The target is large ribosomal subunit protein bL9 from Pseudomonadota.

Target sequence: MEHIKVILLQRVSKLGYIGDIVNVKPGYARNYLLPKKIALRATKENLKYFEDQKEQIQQANEAAKAEAQKVADKMGQLTITLVRQASEKGQLYGSVTSRDISAAIKELGYKVNAGQVDLSAPIKTVGVYEISVNLHPEISVMVKLSVAKSEEEAKQQMTTETEDTEKSENA

Starting minibinder sequence: DEEEREERFLIRMVIMIEKMRQETDKERKREIYEKAKKELSKVKLSEGYSSFREKYARALDEIAASQ

Predicted structure:
């Protein structure tokens, strides 16, 4: 069985995807894949470097997870406020989306994209919500969101909830 | 040598591109994208390798757009 091992530098139809390590006939490699820089030889040195780079990138992911956990610990104490126009009954004229929530979090100094905000449906009423924010595939945090008609109303909403808790404890 | 440095860079880029493609979390996908684009913009590529800058930039953009 006469084959040589190569690392694909791009997708090759019916052979594999970018980054795949595949066995090919020597003529195909020598006359097409290697000269056109479609693939590299999977020499011992190249394979060692390939595996070292995979490990380095894996370790960077573990560092990112640890950093995400530190951010999650701090964000779990946050309450964010969004001021929106609403009817007397508290119905928003529009809605609050993941984009709006992520923007508010960014203003507080945290790098969070809309896709990280777990919101199944847009928020359409004023109130206090708990929103899950994904900081890393394995790390998420719950953040309190106050949607109100004004900053004063948002503060009042949070104060009312705090008082209810304290009354319960004292009773 | 220079060719070895460039080949190693290409190996690193293919690993990052494949990691990005396999990533299911949009935020992690974006982080890989930004890091790969930054490294790609900074690298010195000789004439024989210069086409890879645009090729890999396009591959990264296509993965980012596919969501």
């Amino acid at each position: 069985m006469e084959h040589i091992k190569v690392i694909l530098l791009q997708r090759v139809s019916k052979l594999g995807y970018i980054g795949d390590i595949v066995n090919v006939k020597p003529g195909y490699a020598r006359n097409y894949l290697l000269p056109k820089k479609i693939a590299l030889r999977a020499t011992k040195e190249n394979l060692k470097y390939f595996e070292d780079q995979k490990e380095q990138i894996q370790q960077a992911n573990e560092a990112a997870k640890a950093e995400a956990q530190k951010v999650a610990d701090k964000m779990g104490q946050l309450t964010i406020t969004l001021v929106r126009q609403a009817s007397e009954k508290g119905q928003l004229y529009g809605s609050v989306t993941s984009r709006d929530i992520s923007a508010a979090i960014k203003e507080l100094g945290y790098k969070v994209n809309a896709g990280q905000v777990d919101l199944s449906a847009p928020i359409k009423t004023v109130g206090v919500y708990e929103i899950s924010v994904n900081l890393h595939p394995e790390i998420s945090v719950m953040v309190k969101l106050s949607v109100a008609k004004s900053e004063e109303e948002a503060k009042q909403q949070m104060t009312t909830e705090t008082e209810d808790t304290e009354k319960s404890e004292n009773a | 040598d220079e060719e070895e440095r460039e080949e190693r860079f290409l190996i690193r880029m293919v690993i990052m591109i494949e990691k990005m493609r396999q990533e299911t979390d949009k935020e992690r996908k974006r982080e890989i994208y930004e890091k790969a684009k930054k490294e790609l913009s900074k690298v010195k590529l000789s004439e024989g390798y210069s086409s890879f800058r645009e090729k890999y930039a396009r591959a990264l953009d296509e993965i980012a757009a596919s969501q």

All structures and outcomes here are computed predictions, not laboratory measurements.

The first mutant, I15M/E27T/Y49Q, takes the starting design as its parent sequence. Binder I15, in helix 1, rests against target F50, Q53, K54 and I57; binder E27 has no steady contact; and binder Y49, in a loop, touches target K37. Our model suggests that these mutations greatly hinder recognition of the target. No reliable bound arrangement emerges, and their individual effects cannot be separated.

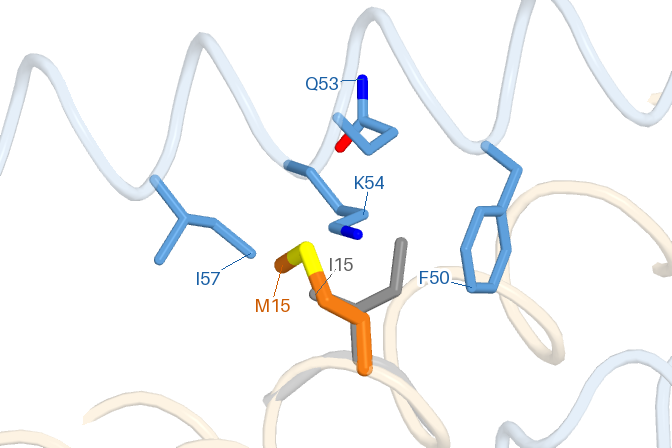
I15M overlaid on the parent's pose near target F50, Q53, K54 and I57, with the old side chain gray, the new one orange and target residues blue. Here and below, any dashes link polar atoms that lie close in one sampled model; a bond that most other predictions lack is treated as absent in the text.

R30G removes a helix 2 side chain with no lasting target contact. Against the parent sequence, predicted binding is a tie. Glycine makes no steady contact either, which probably explains the indifference, and R30 stays.

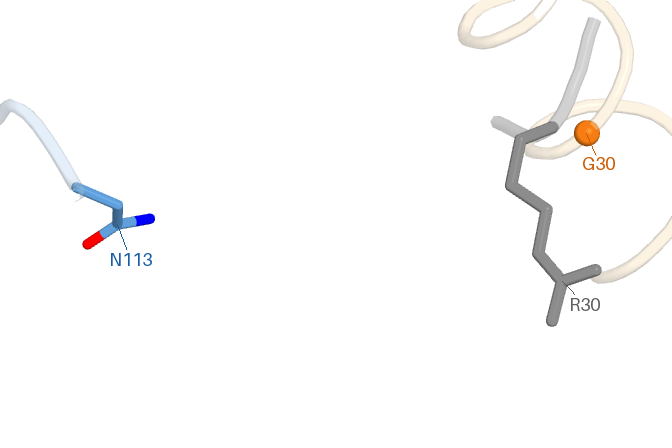
R30G near target N113.

F52R replaces a helix 3 ring lying against target L9 and K37. Here the call is that predicted binding is up. Arginine hydrogen-bonds to target Q10 and the backbone of L9 and K37, while binder K55 loses its bond to Q10 and binder E7 gains one to target N46. These target loops seem to suit a long hydrogen-bond donor better than a nonpolar ring. F52R is carried forward.

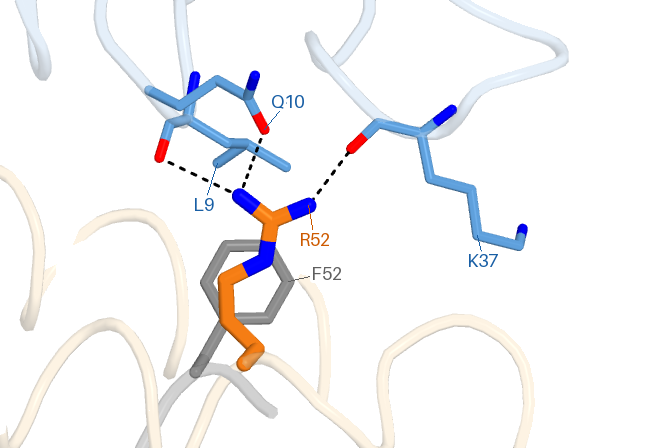
F52R with target L9, Q10 and K37.

L10V/I11A/R12Q alters helix 1, where L10 touches target L9, I11 nestles among target I7, L40, N46, Y49 and F50, and R12 hydrogen-bonds to target Q53. Engineered into the parent sequence, the mutations are predicted to loosen binding severely. The mutant cannot be placed with confidence. Lost hydrophobic bulk is a plausible cause, though no single mutation can be blamed.

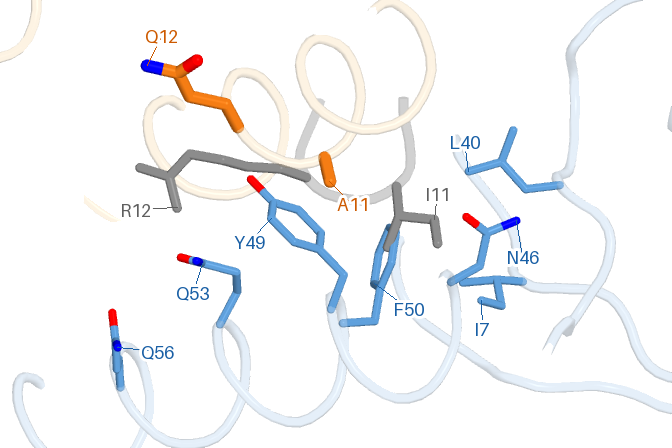
I11A and R12Q with target I7, L40, N46, Y49, F50 and Q53.

R8Q changes a helix 1 arginine that leans on target Y49. With it in place, the binder is predicted to fall far short of the parent sequence. Glutamine still touches that tyrosine, but binder E7 loses its bond to target N46, and binder I11 loses target I7. The cost may therefore be indirect.

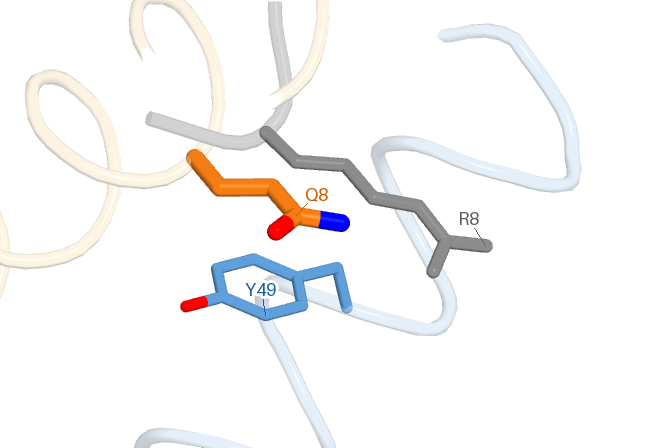
R8Q beside target Y49.

I15L rearranges a binder side chain that now touches target F50 and K54. Where this mutation is made, predicted affinity climbs. Leucine keeps both contacts and adds target Q53, while binder R12 moves its hydrogen bond from Q53 to target Y49. Branching farther from the backbone probably fits this target helix better. I15L joins the parent sequence.

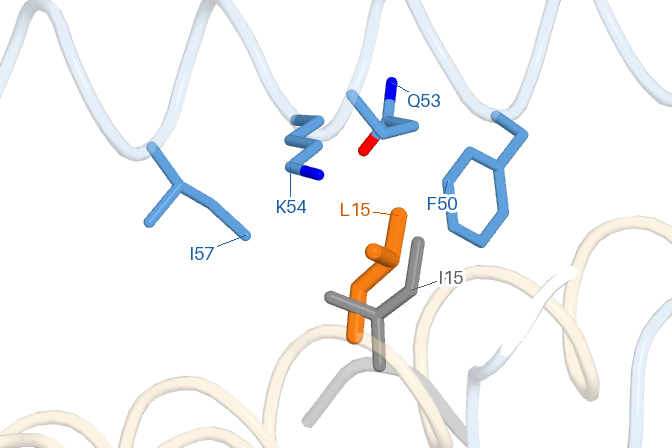
I15L with target F50, Q53, K54 and I57.

I11V trims one carbon from the binder residue surrounded by target I7, L40, N46, Y49 and F50. Our model suggests that this strongly impairs recognition. Valine retains only Y49 and F50 of that group, the binder shifts, and its E7 and R12 lose their hydrogen bonds. Valine seems too short to fill the pocket.

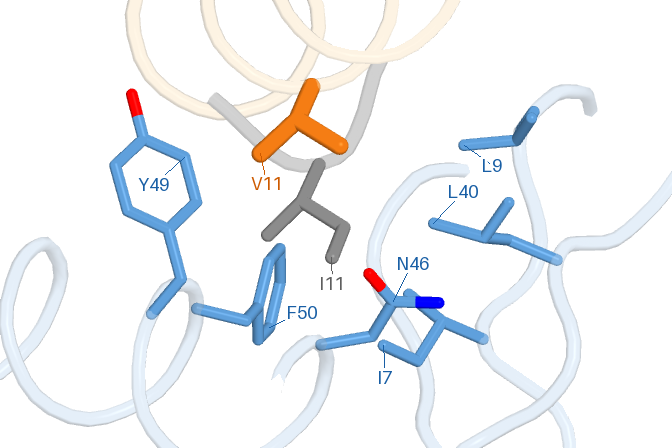
I11V with target I7, L9, L40, N46, Y49 and F50.

E18D shortens an acidic helix 1 residue near the similarly charged target D20. Mutant and parent sequence tie in predicted binding. Aspartate only grazes target I18, and binder R12 stops packing against target Y49. Any relief from repulsion may be small or offset, and E18 remains.

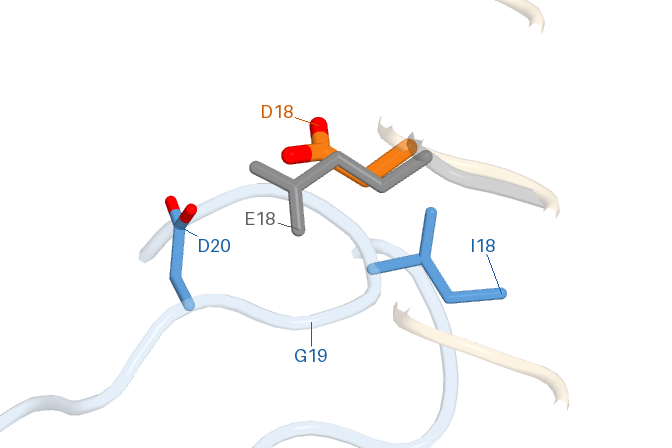
E18D near target I18, G19 and D20.

I11K puts lysine where the binder's isoleucine meets target I7, L40, N46, Y49 and F50. The computed verdict is that binding is sharply down. No credible complex forms in the model, probably because burying a charge among mostly nonpolar side chains is costly.

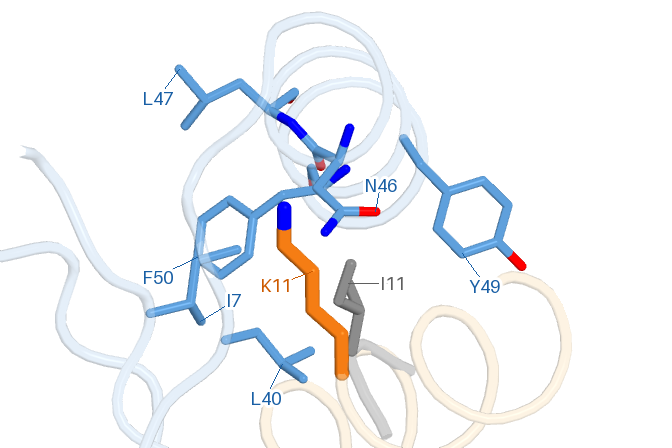
I11K overlaid on the parent's pose near target I7, L40, N46, Y49 and F50.

I11L offers the same pocket an isomer of isoleucine. Built into the parent sequence, it greatly loosens modelled binding. Leucine reaches target I7, L40, N46 and F50 but not Y49, and binder E7 and R12 lose their hydrogen bonds. New contacts elsewhere do not compensate. Since size is unchanged, shape apparently matters too, and I11 stays.

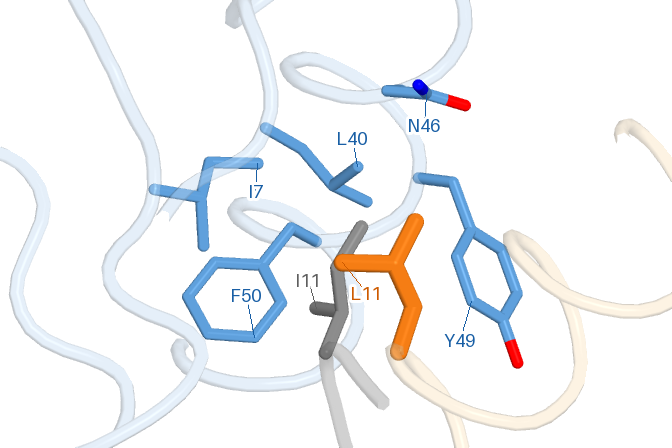
I11L with target I7, L40, N46, Y49 and F50.

R8Q/L10M/K19Q changes helix 1, where R8 touches target Y49, L10 touches target L9 and L40, and K19 touches target I57. With these in place, the binder is predicted to outbind the parent sequence. Q8 and Q19 keep the old partners, M10 keeps L9, and binder E18 no longer sits close to target D20. R8Q alone was harmful in an earlier parent, so its effect seems to depend on context, but the contacts do not clearly explain the gain. All three mutations are carried forward.

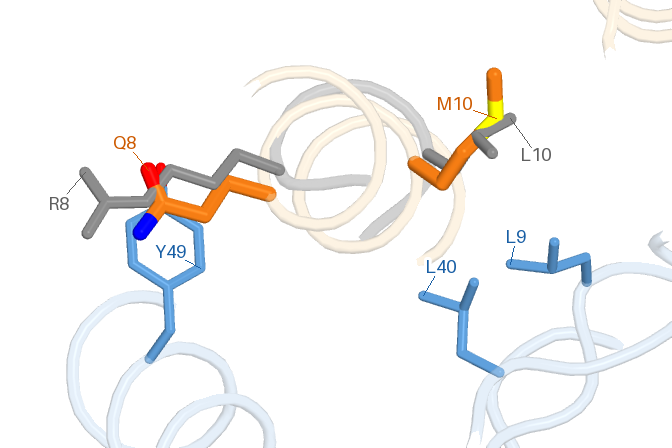
L10M and R8Q with target L9, L40 and Y49.

E27D shortens a helix 2 residue lacking a stable target partner. Where it is made, predicted affinity is preserved. Aspartate merely brushes target N113, presumably too lightly to matter, and the parent sequence is retained.

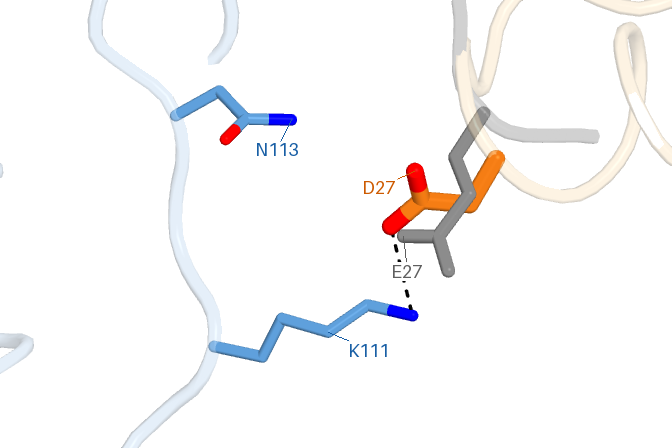
E27D near target K111 and N113.

M10F/V14L/G48E enlarges three binder residues: M10 lies on target L9, V14 on target L9, I18 and G19, and the loop residue G48 skims target K37. Our model suggests that the combination badly hinders recognition. F10 only grazes target L9 and L40, L14 trades L9 for target F50, and E48 rests on K37. Crowding around target L9 is possible, but no mutation is tested separately.

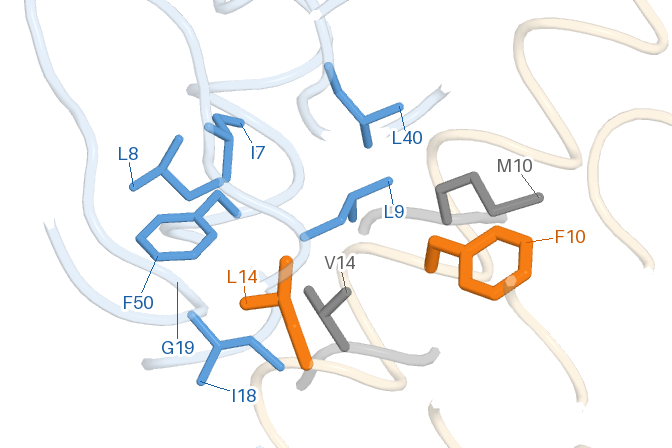
V14L and M10F with target L9, I18, G19, L40 and F50.

Y56F removes the hydroxyl from a helix 3 tyrosine that hydrogen-bonds to the backbone of target L9 and touches target I18. Compared with the parent sequence, predicted binding is level. Phenylalanine packs against both residues, suggesting that ring contact can make up for the lost bond. Y56 is kept.

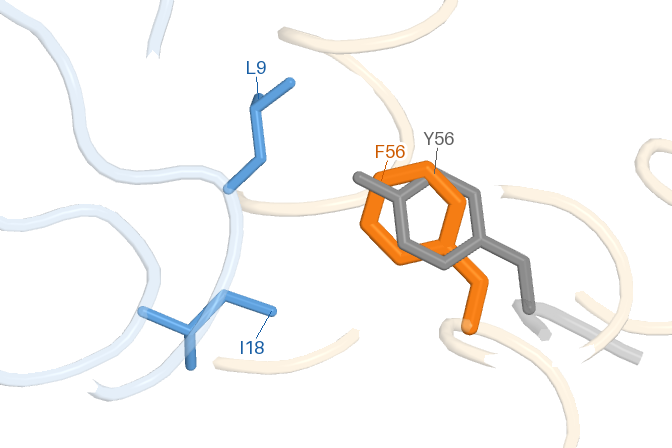
Y56F with target L9 and I18.

R12Q/R52F/Y56V replaces three hydrogen-bonding binder residues: R12 bonds to target Y49, R52 to target Q10 and the backbone of L9 and K37, and Y56 to the L9 backbone. The call is that predicted binding is far down. Q12 scarcely reaches target Y49, F52 rests on L9, and V56 has no steady contact. Binder I17 also loses target I18. The combined loss of bonds and packing is the likely cause.

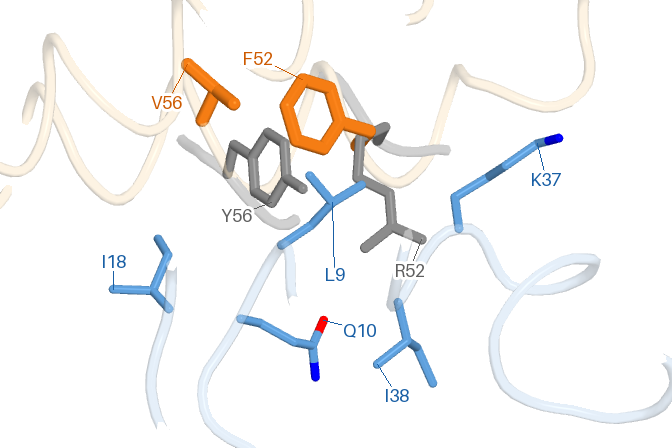
R52F and Y56V with target L9, Q10, I18, K37 and I38.

Q8I exchanges the binder glutamine lying against target Y49. Introduced into the parent sequence, it is expected to weaken binding greatly. Isoleucine keeps that contact, but binder R12 loses its bond to the tyrosine and its packing against target Q53. As with R8Q, a change here may act through neighbouring residues.

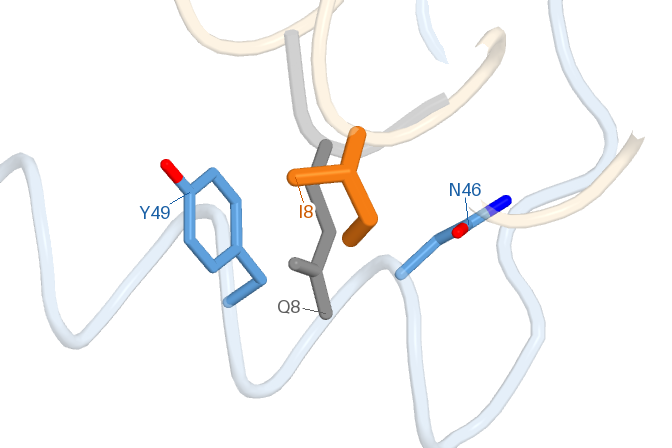
Q8I with target N46 and Y49.

L15T places a smaller, polar residue where the binder's leucine meets target F50 and Q53. With it, the binder is predicted to underperform the parent sequence by a wide margin. Threonine touches both, plus target K54, and binder R21 gains a salt bridge to target D20, but binder E7 and R52 lose bonds to target N46 and L9, respectively. Threonine probably covers the F50 ring less effectively.

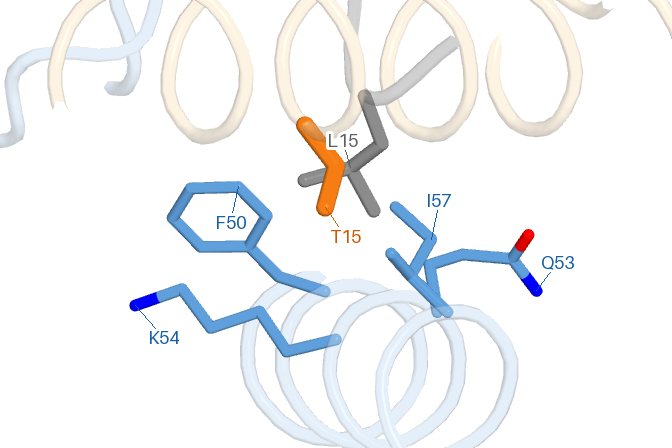
L15T with target F50, Q53, K54 and I57.

M10R replaces the binder methionine resting on target L9. Where this mutation is made, predicted affinity drops steeply. The model finds no dependable placement, plausibly because a charged group suits this hydrophobic patch poorly.

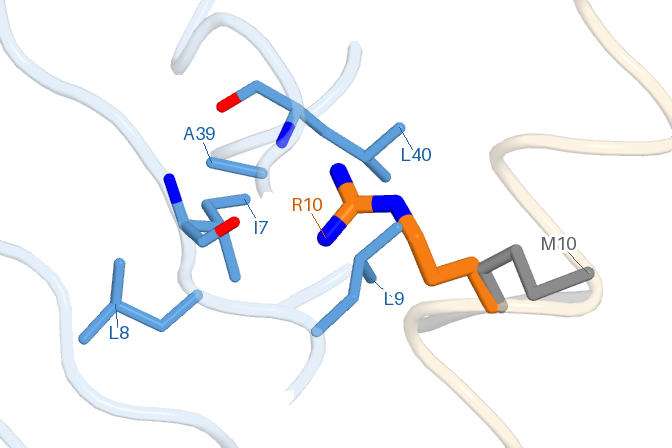
M10R overlaid on the parent's pose near target I7, L8, L9, A39 and L40.

The best design overall carries R8Q/L10M/I15L/K19Q/F52R. Its interface is confidently modelled, and its predicted binding is far better than that of the starting design.

Final sequence: DEEEREEQFMIRMVLMIEQMRQETDKERKREIYEKAKKELSKVKLSEGYSSRREKYARALDEIAASQ

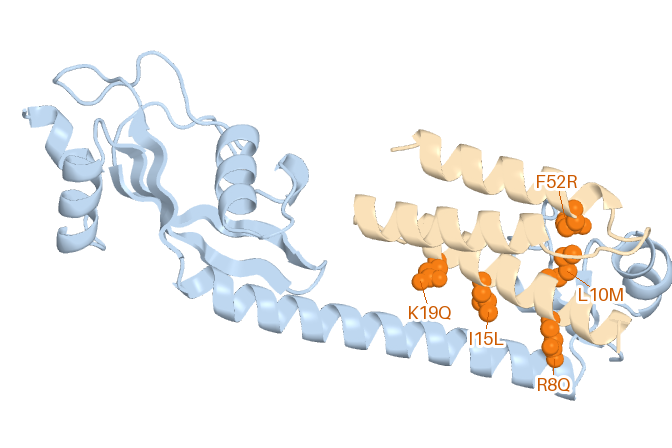
The final complex, with the target pale blue, the binder pale orange and the mutated side chains as orange spheres.

The predictions favor a binder whose helix 1 presents a closely fitted hydrophobic face. Position 11 calls for isoleucine in the pocket formed by target I7, L40, N46, Y49 and F50, and position 15 prefers leucine against target F50 and Q53. Methionine or leucine at 10 and valine at 14 cover target L9, while binder I17 meets target I18.

Around this core, they favor hydrogen bonds: binder E7 to target N46, binder R12 to target Y49, and arginine at 52 to the target loops bearing L9, Q10 and K37. Either tyrosine or phenylalanine serves at binder position 56, and the single mutations at 18, 27 and 30 matter little. The predictions argue against positive charge at 10 or 11, even conservative replacements at 11, and threonine at 15. Position 8 needs care, since isoleucine is disfavored and glutamine succeeds only alongside other mutations.